# Reading a helical minibinder against a lipoyl-binding domain, mutation by mutation

The target is a lipoyl-binding domain-containing protein from Burkholderiales. Domains of this family typically carry their cofactor on a lysine in an exposed turn.

Target sequence: MPSIPFTVTGRVIEVLVKPGDAVAAGDAVMTIESMKMEIPLEAEVAGTVAEVLVAAGQDIVEGQNAVVLE

The binder is a 79-residue, three-helix minibinder.

Starting design: SRESSEEAAERVEEILRRKMEEFFREIRDYDREAGKELRKIFEETLREFRGELNEEEYLEFKREMWRRFFRLLKELLER

A model of the two together, with the target as the first chain:
Amino acid sequence: MPSIPFTVTGRVIEVLVKPGDAVAAGDAVMTIESMKMEIPLEAEVAGTVAEVLVAAGQDIVEGQNAVVLE
Amino acid sequence: SRESSEEAAERVEEILRRKMEEFFREIRDYDREAGKELRKIFEETLREFRGELNEEEYLEFKREMWRRFFRLLKELLER
Repeated sequence: MPSIPFTVTGRVIEVLVKPGDAVAAGDAVMTIESMKMEIPLEAEVAGTVAEVLVAAGQDIVEGQNAVVLE
Repeated sequence: SRESSEEAAERVEEILRRKMEEFFREIRDYDREAGKELRKIFEETLREFRGELNEEEYLEFKREMWRRFFRLLKELLER
């Protein structure tokens, strides 16, 4: 099952998906704040969201998994 | 095979570094407005390169370029 990892250390601003949502490659699944910049976290492959592993306001690190696709 | 993703990333990283160094010479402080402008510079740089890769390659490339971008940004902020 593919996962979408964070590409940067920062904090989650907003989660844009929930379990059961379909996503396409390139779709934003959440936004992150890092170094005073708002960045989209995007899916690299299409899939259905199985689980969201983080919540808005949560501190996160590069490489940590954010979303699991099925 | 095509230019490796590493070779492409190194080439575009060099372009990005030059633009970022120029940007930092022009700003007074790195605030949220500066961050917004720098993000636009990053995205415009990647868009100029987009036509060289297929969709899947571009998404993977974009992920790698975000990593390099933040490494460069951290470096410039710490000087």

Every structure here is a computed model, and every verdict on binding was inferred from such models; nothing was measured in a lab.

In the starting model, the binder's helices 2 and 3, plus the loop before helix 2, covered the target's Met35–Glu44 stretch and nearby loops. Tyr30, in the binder's loop, packed on the target's Lys36 and used its side chain to hydrogen-bond the backbone of Met35. On helix 2, Arg32 paired with the target's Glu33, Leu38 packed on Met37, and Arg39 hydrogen-bonded the backbone of Glu38. Helix 3 supplied most of the rest: Phe70 sat among Val8, Ser34, Met35, Met37 and Ile39 of the target, while Lys62 and Arg63 formed salt bridges with Glu42 and Glu44. Helix 1 made no notable contact.

## 1. Arg32 and Phe69

The first variant combined two mutations: arginine 32 to glutamate on helix 2, and phenylalanine 69 to isoleucine on helix 3. Arg32 had formed a salt bridge with the target's Glu33, and Phe69 had packed on the target's Met37.

The result was a predicted loss, so the starting design remained the running best. Glu32 came only loosely near the target's Lys36, and Ile69 kept no lasting contact, although the binder's Phe42 now packed on Met37. A likely contributor is charge: glutamate cannot pair with Glu33 as arginine did.

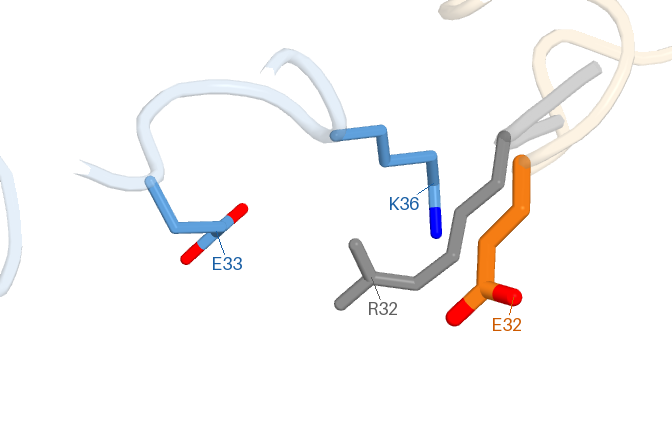
Arginine 32 to glutamate, with the old side chain in gray, the new one in orange and the target's Glu33 and Lys36 in blue. In every panel, a dashed line is a polar contact in that particular model; only those that persist from model to model count as bonds in the text.

## 2. Gly35 and Arg67

Here glycine 35 became asparagine on helix 2, and arginine 67 became lysine on helix 3. Gly35 lay lightly against the target's Lys36 and Met37; Arg67 was just within reach of Thr7 and Glu62.

This variant was predicted to bind much more weakly, and neither mutation was kept. Asn35 packed on Met37 and Lys67 stayed where Arg67 had been, but the binder's Tyr30 lost all its contacts with the target's Met35 and Lys36. Perhaps the added bulk at position 35 disturbed the neighboring loop.

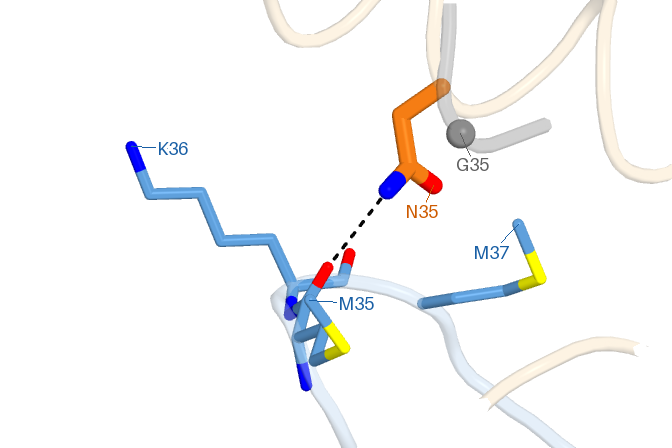
Glycine 35 to asparagine, beside the target's Met35, Lys36 and Met37.

## 3. Asp31 and Leu59

Two mutations went in: aspartate 31 to leucine in the loop, and leucine 59 to phenylalanine on helix 3. Asp31 had been loosely near the target's Lys36, while Leu59 had packed on Ala25 and Gly26.

A large predicted loss followed, and the running best was unchanged. The model did not settle on a trustworthy placement of the binder, so there are no new contacts to interpret. One possibility is that phenylalanine was too large for the spot beside Ala25 and Gly26, but the pair cannot be separated.

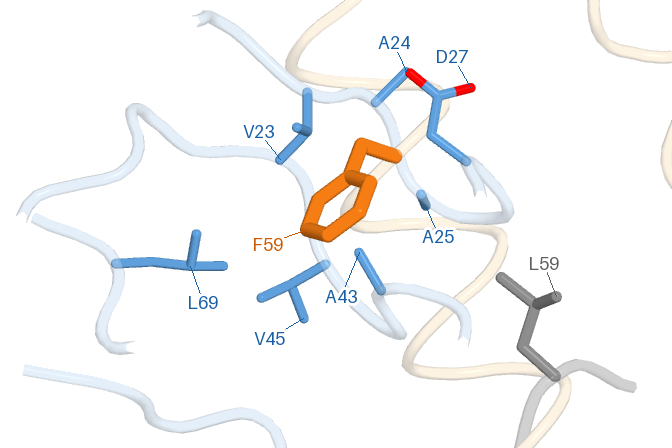
Leucine 59 to phenylalanine, with the variant laid onto the earlier design's pose, near the target's Val23, Ala24, Ala25, Asp27, Ala43, Val45 and Leu69.

## 4. Asp31 and Glu60

This variant lengthened one acid and shortened another: aspartate 31 to glutamate in the loop, and glutamate 60 to aspartate on helix 3. Asp31 was loosely near the target's Lys36, and Glu60 was loosely near its Glu44.

It too was predicted to bind far more weakly, and was set aside. Again no reliable placement emerged. Both mutations preserved charge, so charge alone does not explain the result, and the contacts offer nothing further.

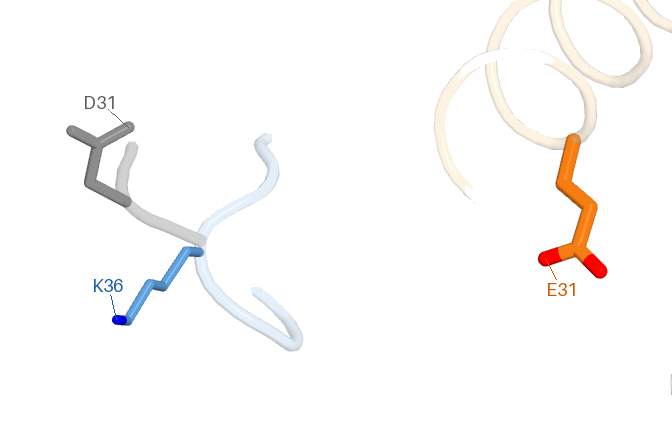
Aspartate 31 to glutamate, with the variant laid onto the earlier design's pose, near the target's Lys36.

## 5. Arg63 and Leu73

Both mutations shortened side chains on helix 3: arginine 63 to serine, and leucine 73 to alanine. Arg63 had packed on the target's Thr7 and Glu44 and formed a salt bridge with Glu44; Leu73 had packed on Met35.

The outcome was a predicted gain, and both mutations were carried forward in a new running best. Ser63 replaced the salt bridge with a hydrogen bond to Glu44, and Ala73 still packed on Met35. Elsewhere, the binder's Tyr30 now packed on Met35 and Arg39 on Ile39. The smaller side chains may have allowed a closer fit, though which one mattered is unknown.

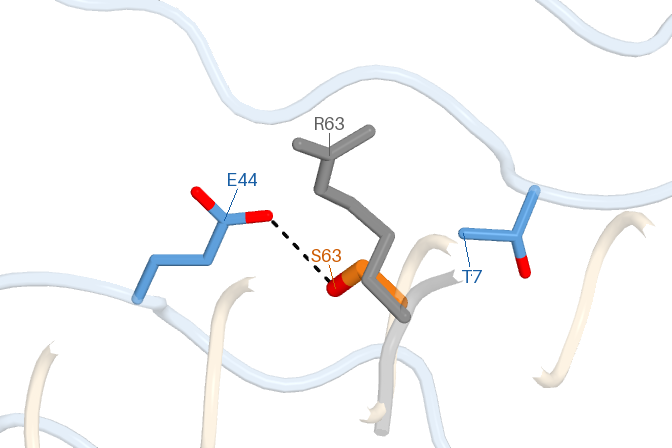
Arginine 63 to serine, beside the target's Thr7 and Glu44.

## 6. Tyr30 and Glu56

Next came tyrosine 30 to tryptophan in the loop and glutamate 56 to leucine on helix 3. Tyr30 packed on the target's Met35 and Lys36, with its side chain hydrogen-bonded to the backbone of Met35 and its own backbone bonded to Lys36. Glu56 had no steady contact.

The model showed a large predicted loss, leaving the running best as it was. Trp30 kept the packing and the backbone bond to Lys36 but not the side-chain bond to Met35. Leu56 only grazed Glu44 and Val45, and the binder's Leu38 came off Met37. Losing the tyrosine hydroxyl's hydrogen bond is a plausible part of the cause.

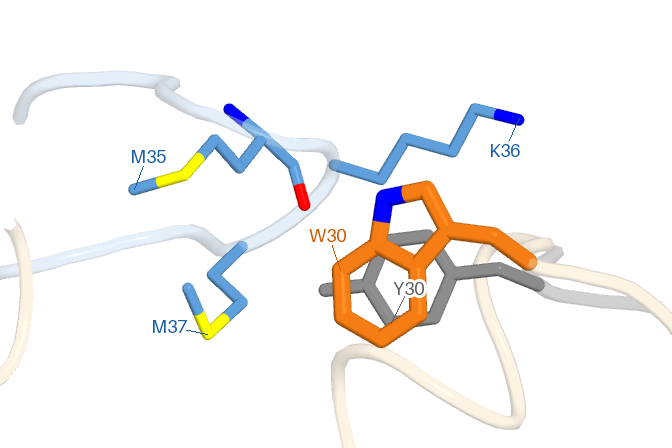
Tyrosine 30 to tryptophan, beside the target's Met35, Lys36 and Met37.

## 7. Tyr30 and Leu59

Position 30 changed again, tyrosine to phenylalanine, together with leucine 59 to valine on helix 3. Tyr30 had the contacts just described, and Leu59 packed on the target's Ala25, Gly26 and Glu44.

Predicted binding was again much weaker, and the pair was dropped. Phe30 kept its backbone bond to Lys36 and packed there, but lost both contacts with Met35. Val59 no longer reached Gly26. Phenylalanine is tyrosine without the hydroxyl, which fits the idea that this group matters, although the shorter valine could share the blame.

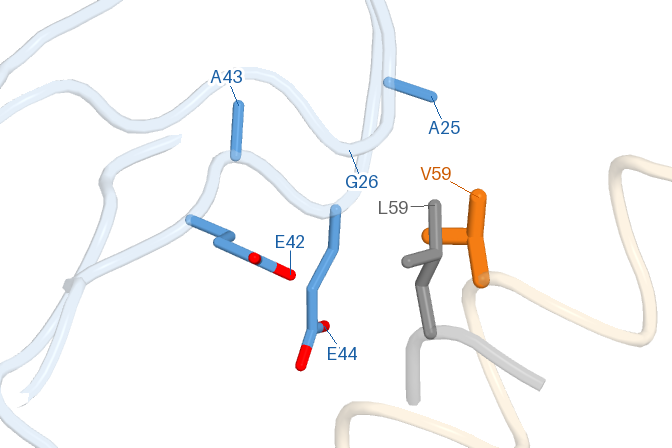
Leucine 59 to valine, beside the target's Ala25, Gly26, Glu42, Ala43 and Glu44.

## 8. Arg39 and Arg67

Two arginines were replaced: arginine 39 to glutamate on helix 2, and arginine 67 to tyrosine on helix 3. Arg39 packed on the target's Met37 and Ile39 and hydrogen-bonded the backbone of Glu38. Arg67 packed on Thr7.

The variant showed a predicted loss, and the running best stood. Glu39 still packed on Met37 but made no hydrogen bond to Glu38. Tyr67 gained contacts, including a hydrogen bond to the backbone of Phe6, without rescuing the pair. A negative side chain next to the target's Glu38 is probably unwelcome.

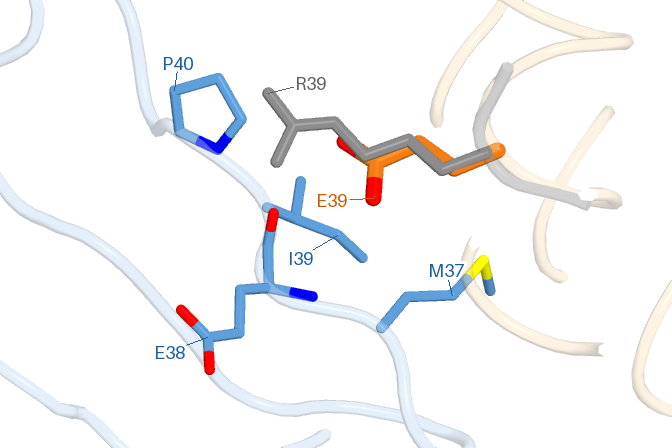
Arginine 39 to glutamate, beside the target's Met37, Glu38, Ile39 and Pro40.

## 9. Trp66 and Lys74

On helix 3, tryptophan 66 became threonine and lysine 74 became phenylalanine. Trp66 had packed on the target's Thr7 and Ile39, and Lys74 on Met35.

This variant was predicted to bind more tightly, and both mutations joined the running best. Thr66 kept only Thr7, while Phe74 packed on Met35. Tyr30's backbone bond to Lys36 and Leu38's packing on Met37 both disappeared, so the contact list alone does not account for the gain. Phenylalanine is a better hydrophobic match than lysine for a methionine, which may have helped.

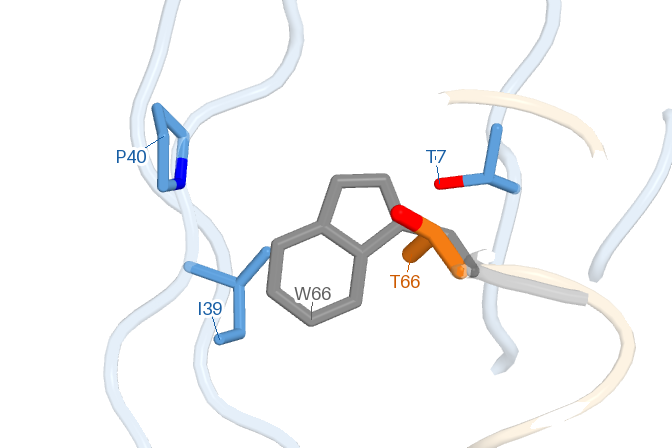
Tryptophan 66 to threonine, beside the target's Thr7, Ile39 and Pro40.

## 10. Leu59 and Phe74

Both mutations lay on helix 3: leucine 59 to valine, and phenylalanine 74 to glutamate. Leu59 packed on the target's Ala25, Gly26 and Glu44; Phe74 packed on Met35.

The pair brought a predicted loss and was not retained. Val59 once more fell short of Gly26, while Glu74 still touched Met35. Tyr30's backbone bond to Lys36 and Leu38's packing on Met37 returned, yet did not offset the loss. Reduced hydrophobic contact is the simplest reading.

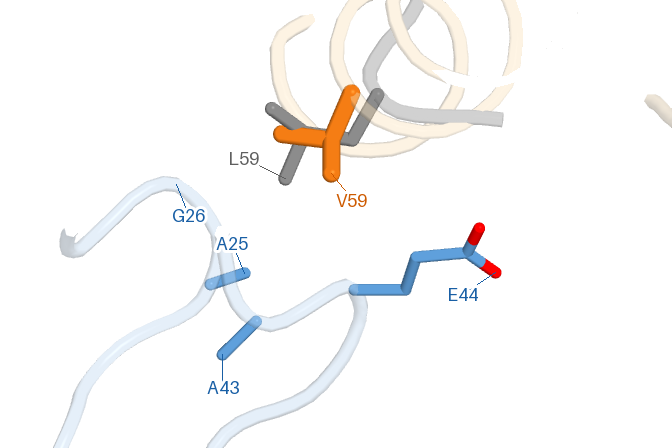
Leucine 59 to valine, beside the target's Ala25, Gly26, Ala43 and Glu44.

## 11. Phe69 and Phe70

Two neighboring aromatics on helix 3 changed: phenylalanine 69 to methionine, and phenylalanine 70 to leucine. Phe69 packed on the target's Met37, and Phe70 on Val8, Ser34, Met35, Met37 and Ile39.

The variant was predicted to bind more weakly, so both phenylalanines stayed. Met69 held on to Met37, but Leu70 no longer reached Met37 or Ile39. Ser63's hydrogen bond to Glu44 and Arg71's salt bridge with Glu62 were also lost. Leucine is smaller than phenylalanine and probably filled this region less well.

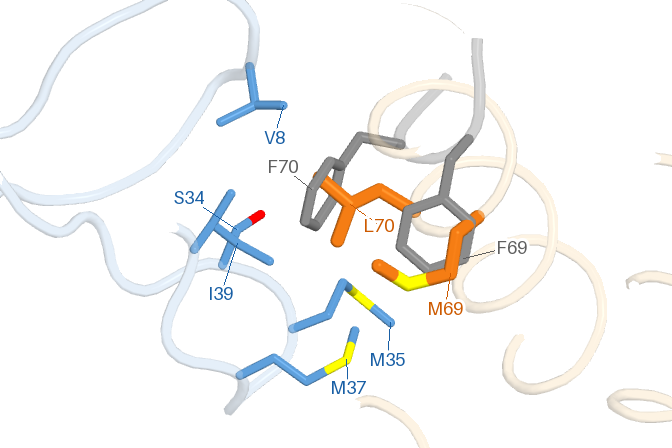
Phenylalanine 69 to methionine and phenylalanine 70 to leucine, beside the target's Val8, Ser34, Met35, Met37 and Ile39.

## 12. Arg39 and Arg67

Arginine 39 to glutamate returned, this time with arginine 67 to glutamine. Arg39 packed on the target's Met37 and hydrogen-bonded the backbone of Glu38; Arg67 packed on Glu62.

The outcome was another predicted loss, with no change to the running best. Glu39 again kept Met37 and lost the bond to Glu38, while Gln67 touched both Thr7 and Glu62. The repeat supports the charge explanation at position 39, though position 67 changed both times.

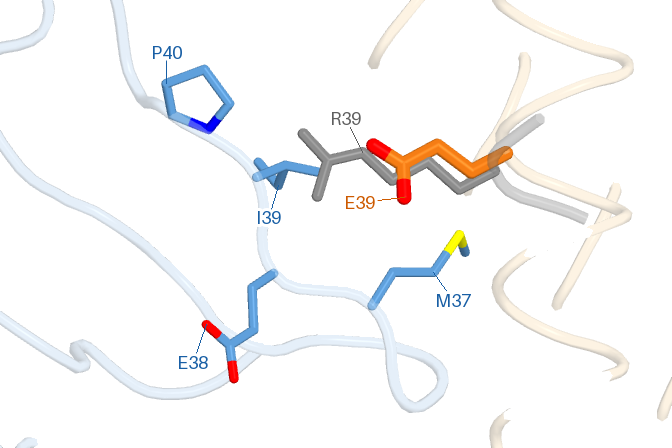
Arginine 39 to glutamate, beside the target's Met37, Glu38, Ile39 and Pro40.

## 13. Glu14 and Arg79

Glutamate 14 to arginine, on helix 1, was paired with arginine 79 to glutamine at the tail. Neither original residue had a steady contact with the target.

Predicted binding was essentially unchanged, and the running best was kept. The new residues did not touch the target either, which fits the flat result.

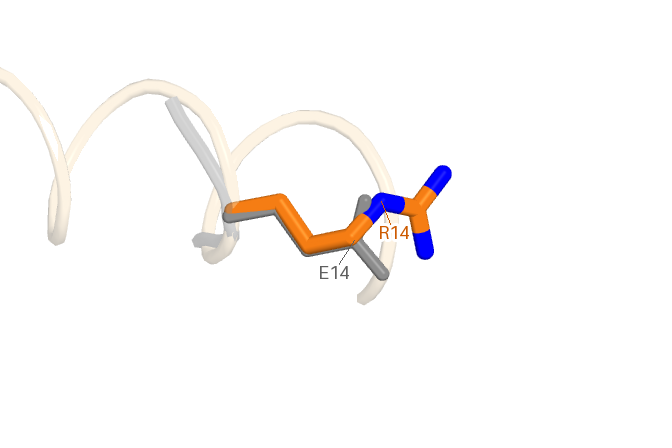
Glutamate 14 to arginine, with no target residue close enough to be drawn.

## 14. Leu38 and Ser63

Here leucine 38 became histidine on helix 2, and serine 63 became glutamine on helix 3. Leu38 only brushed the target's Met37, whereas Ser63 hydrogen-bonded Glu44.

A predicted loss resulted, and neither mutation was adopted. Yet His38 packed on Met37, and Gln63 packed on Thr7 and Glu44 and hydrogen-bonded the backbone of Glu42. Leu59 lost its packing on Glu44, but the contacts do not clearly explain the loss.

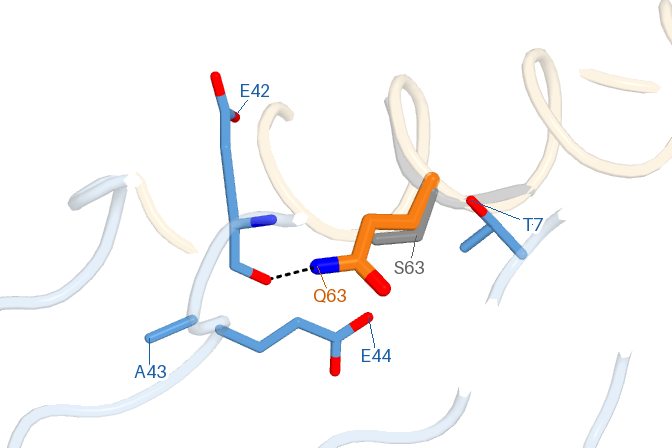
Serine 63 to glutamine, beside the target's Thr7, Glu42, Ala43 and Glu44.

## 15. Arg18 and Glu60

This variant paired arginine 18 to glycine on helix 1 with glutamate 60 to valine on helix 3. Arg18 touched nothing on the target; Glu60 sat close to the target's Glu44, a like charge.

The prediction barely moved, so the running best stayed. Val60 lay lightly near Glu44, and the binder's Arg2 picked up a salt bridge with that residue. Removing the like charge might have been expected to help, but no net benefit appeared.

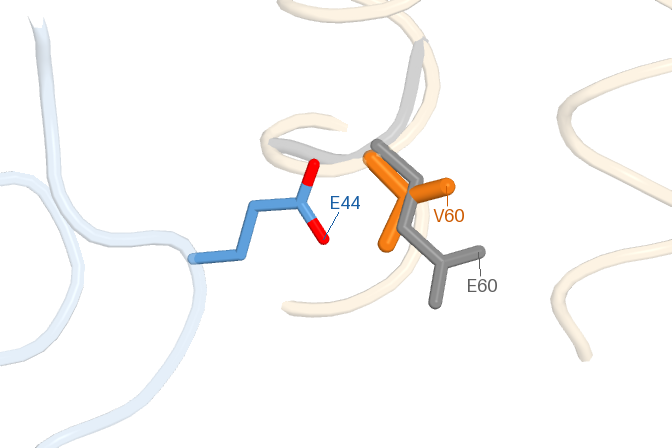
Glutamate 60 to valine, beside the target's Glu44.

## 16. Gly35 and Phe74

Glycine 35 to isoleucine on helix 2 came with phenylalanine 74 to glycine on helix 3. Gly35 lay lightly against the target's Met35 and Met37; Phe74 packed on Met35.

This gave a large predicted loss, and the pair was rejected. Ile35 packed on Lys36 and Met37, but Gly74 hardly reached Met35 and the binder's Arg39 came away from Met37. Bulk at 35 and lost hydrophobic surface at 74 could each have contributed.

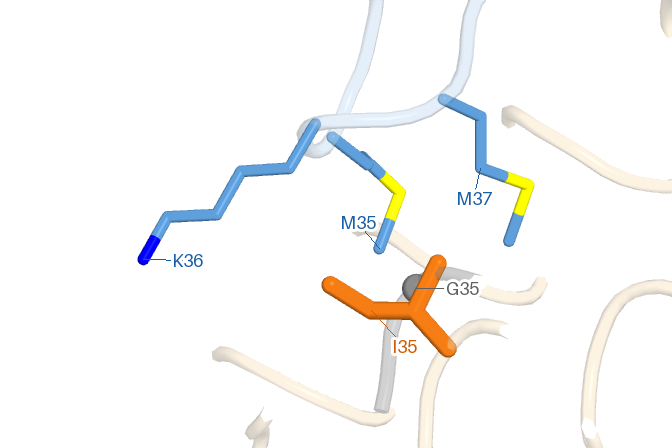
Glycine 35 to isoleucine, beside the target's Met35, Lys36 and Met37.

## 17. Arg39 and Phe74

Arginine 39 to glutamine on helix 2 was combined with phenylalanine 74 to glutamate on helix 3. Arg39 packed on the target's Met37 and hydrogen-bonded the backbone of Glu38, and Phe74 packed on Met35.

Predicted binding held about level, and the running best was left in place. Gln39 kept both of Arg39's contacts, Glu74 still packed on Met35, and Leu38 regained Met37. Glutamine is polar but uncharged, which probably suits this spot better than glutamate.

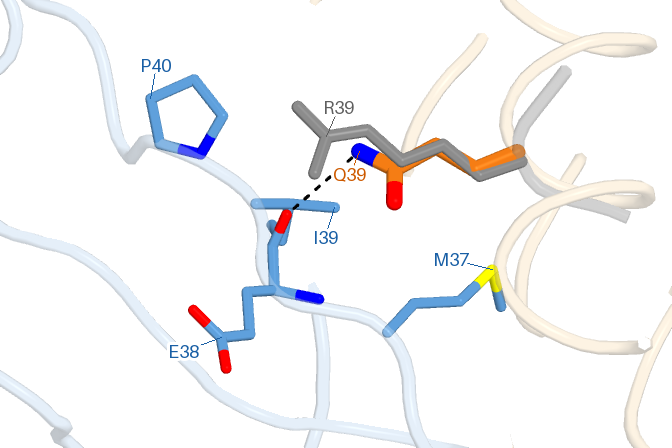
Arginine 39 to glutamine, beside the target's Met37, Glu38, Ile39 and Pro40.

## The final design

The overall best was the variant from the ninth trial, carrying arginine 63 to serine, leucine 73 to alanine, tryptophan 66 to threonine and lysine 74 to phenylalanine. It was predicted to bind far more tightly than the starting design.

Final design: SRESSEEAAERVEEILRRKMEEFFREIRDYDREAGKELRKIFEETLREFRGELNEEEYLEFKSEMTRRFFRLAFELLER

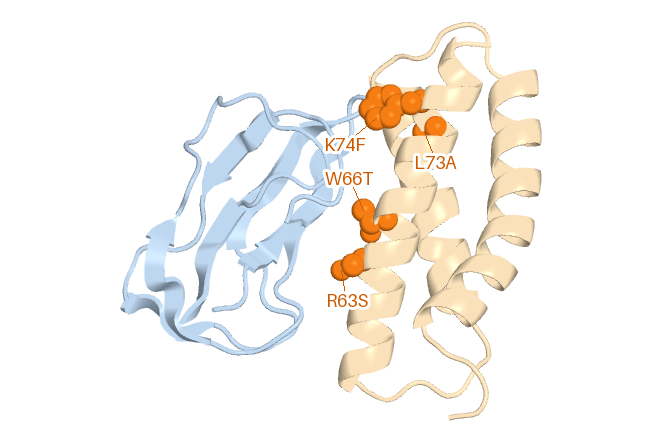
The whole final complex, with the target in pale blue, the binder in pale orange and the side chains that differ from the start as orange spheres.

## What this target wants from a binder

The predictions favor a hydrophobic helix 3 over the target's methionines. Phe70 is the broadest contact, and Phe69 and Phe70 both look worth keeping as aromatics, since the variants that altered them lost ground. Position 74 accepted phenylalanine in a winning pair; glutamate there was neutral once and part of a loss once, so it is less settled. Leucine suits position 59: valine and phenylalanine both appeared only in losing pairs.

Around that core, polar groups need to be well matched. Tyrosine is favored at position 30, where both aromatic replacements without its hydroxyl lost the bond to Met35's backbone. Position 39 wants a side chain that can hydrogen-bond Glu38's backbone, as arginine and glutamine did; glutamate is best avoided. Serine at 63, alanine at 73 and threonine at 66 show that smaller can be better, though each arrived with a partner, so their separate shares are unknown.

Glycine is the safer choice at position 35, and aspartate at 31, because every replacement there came with a large predicted loss, always alongside another mutation. Positions 14, 18 and 79, away from the target, appear tolerant.

Finally, counting contacts is not enough. Tyr30's backbone bond to Lys36 came and went without tracking the outcome, and some variants gained contacts yet were predicted to bind more weakly.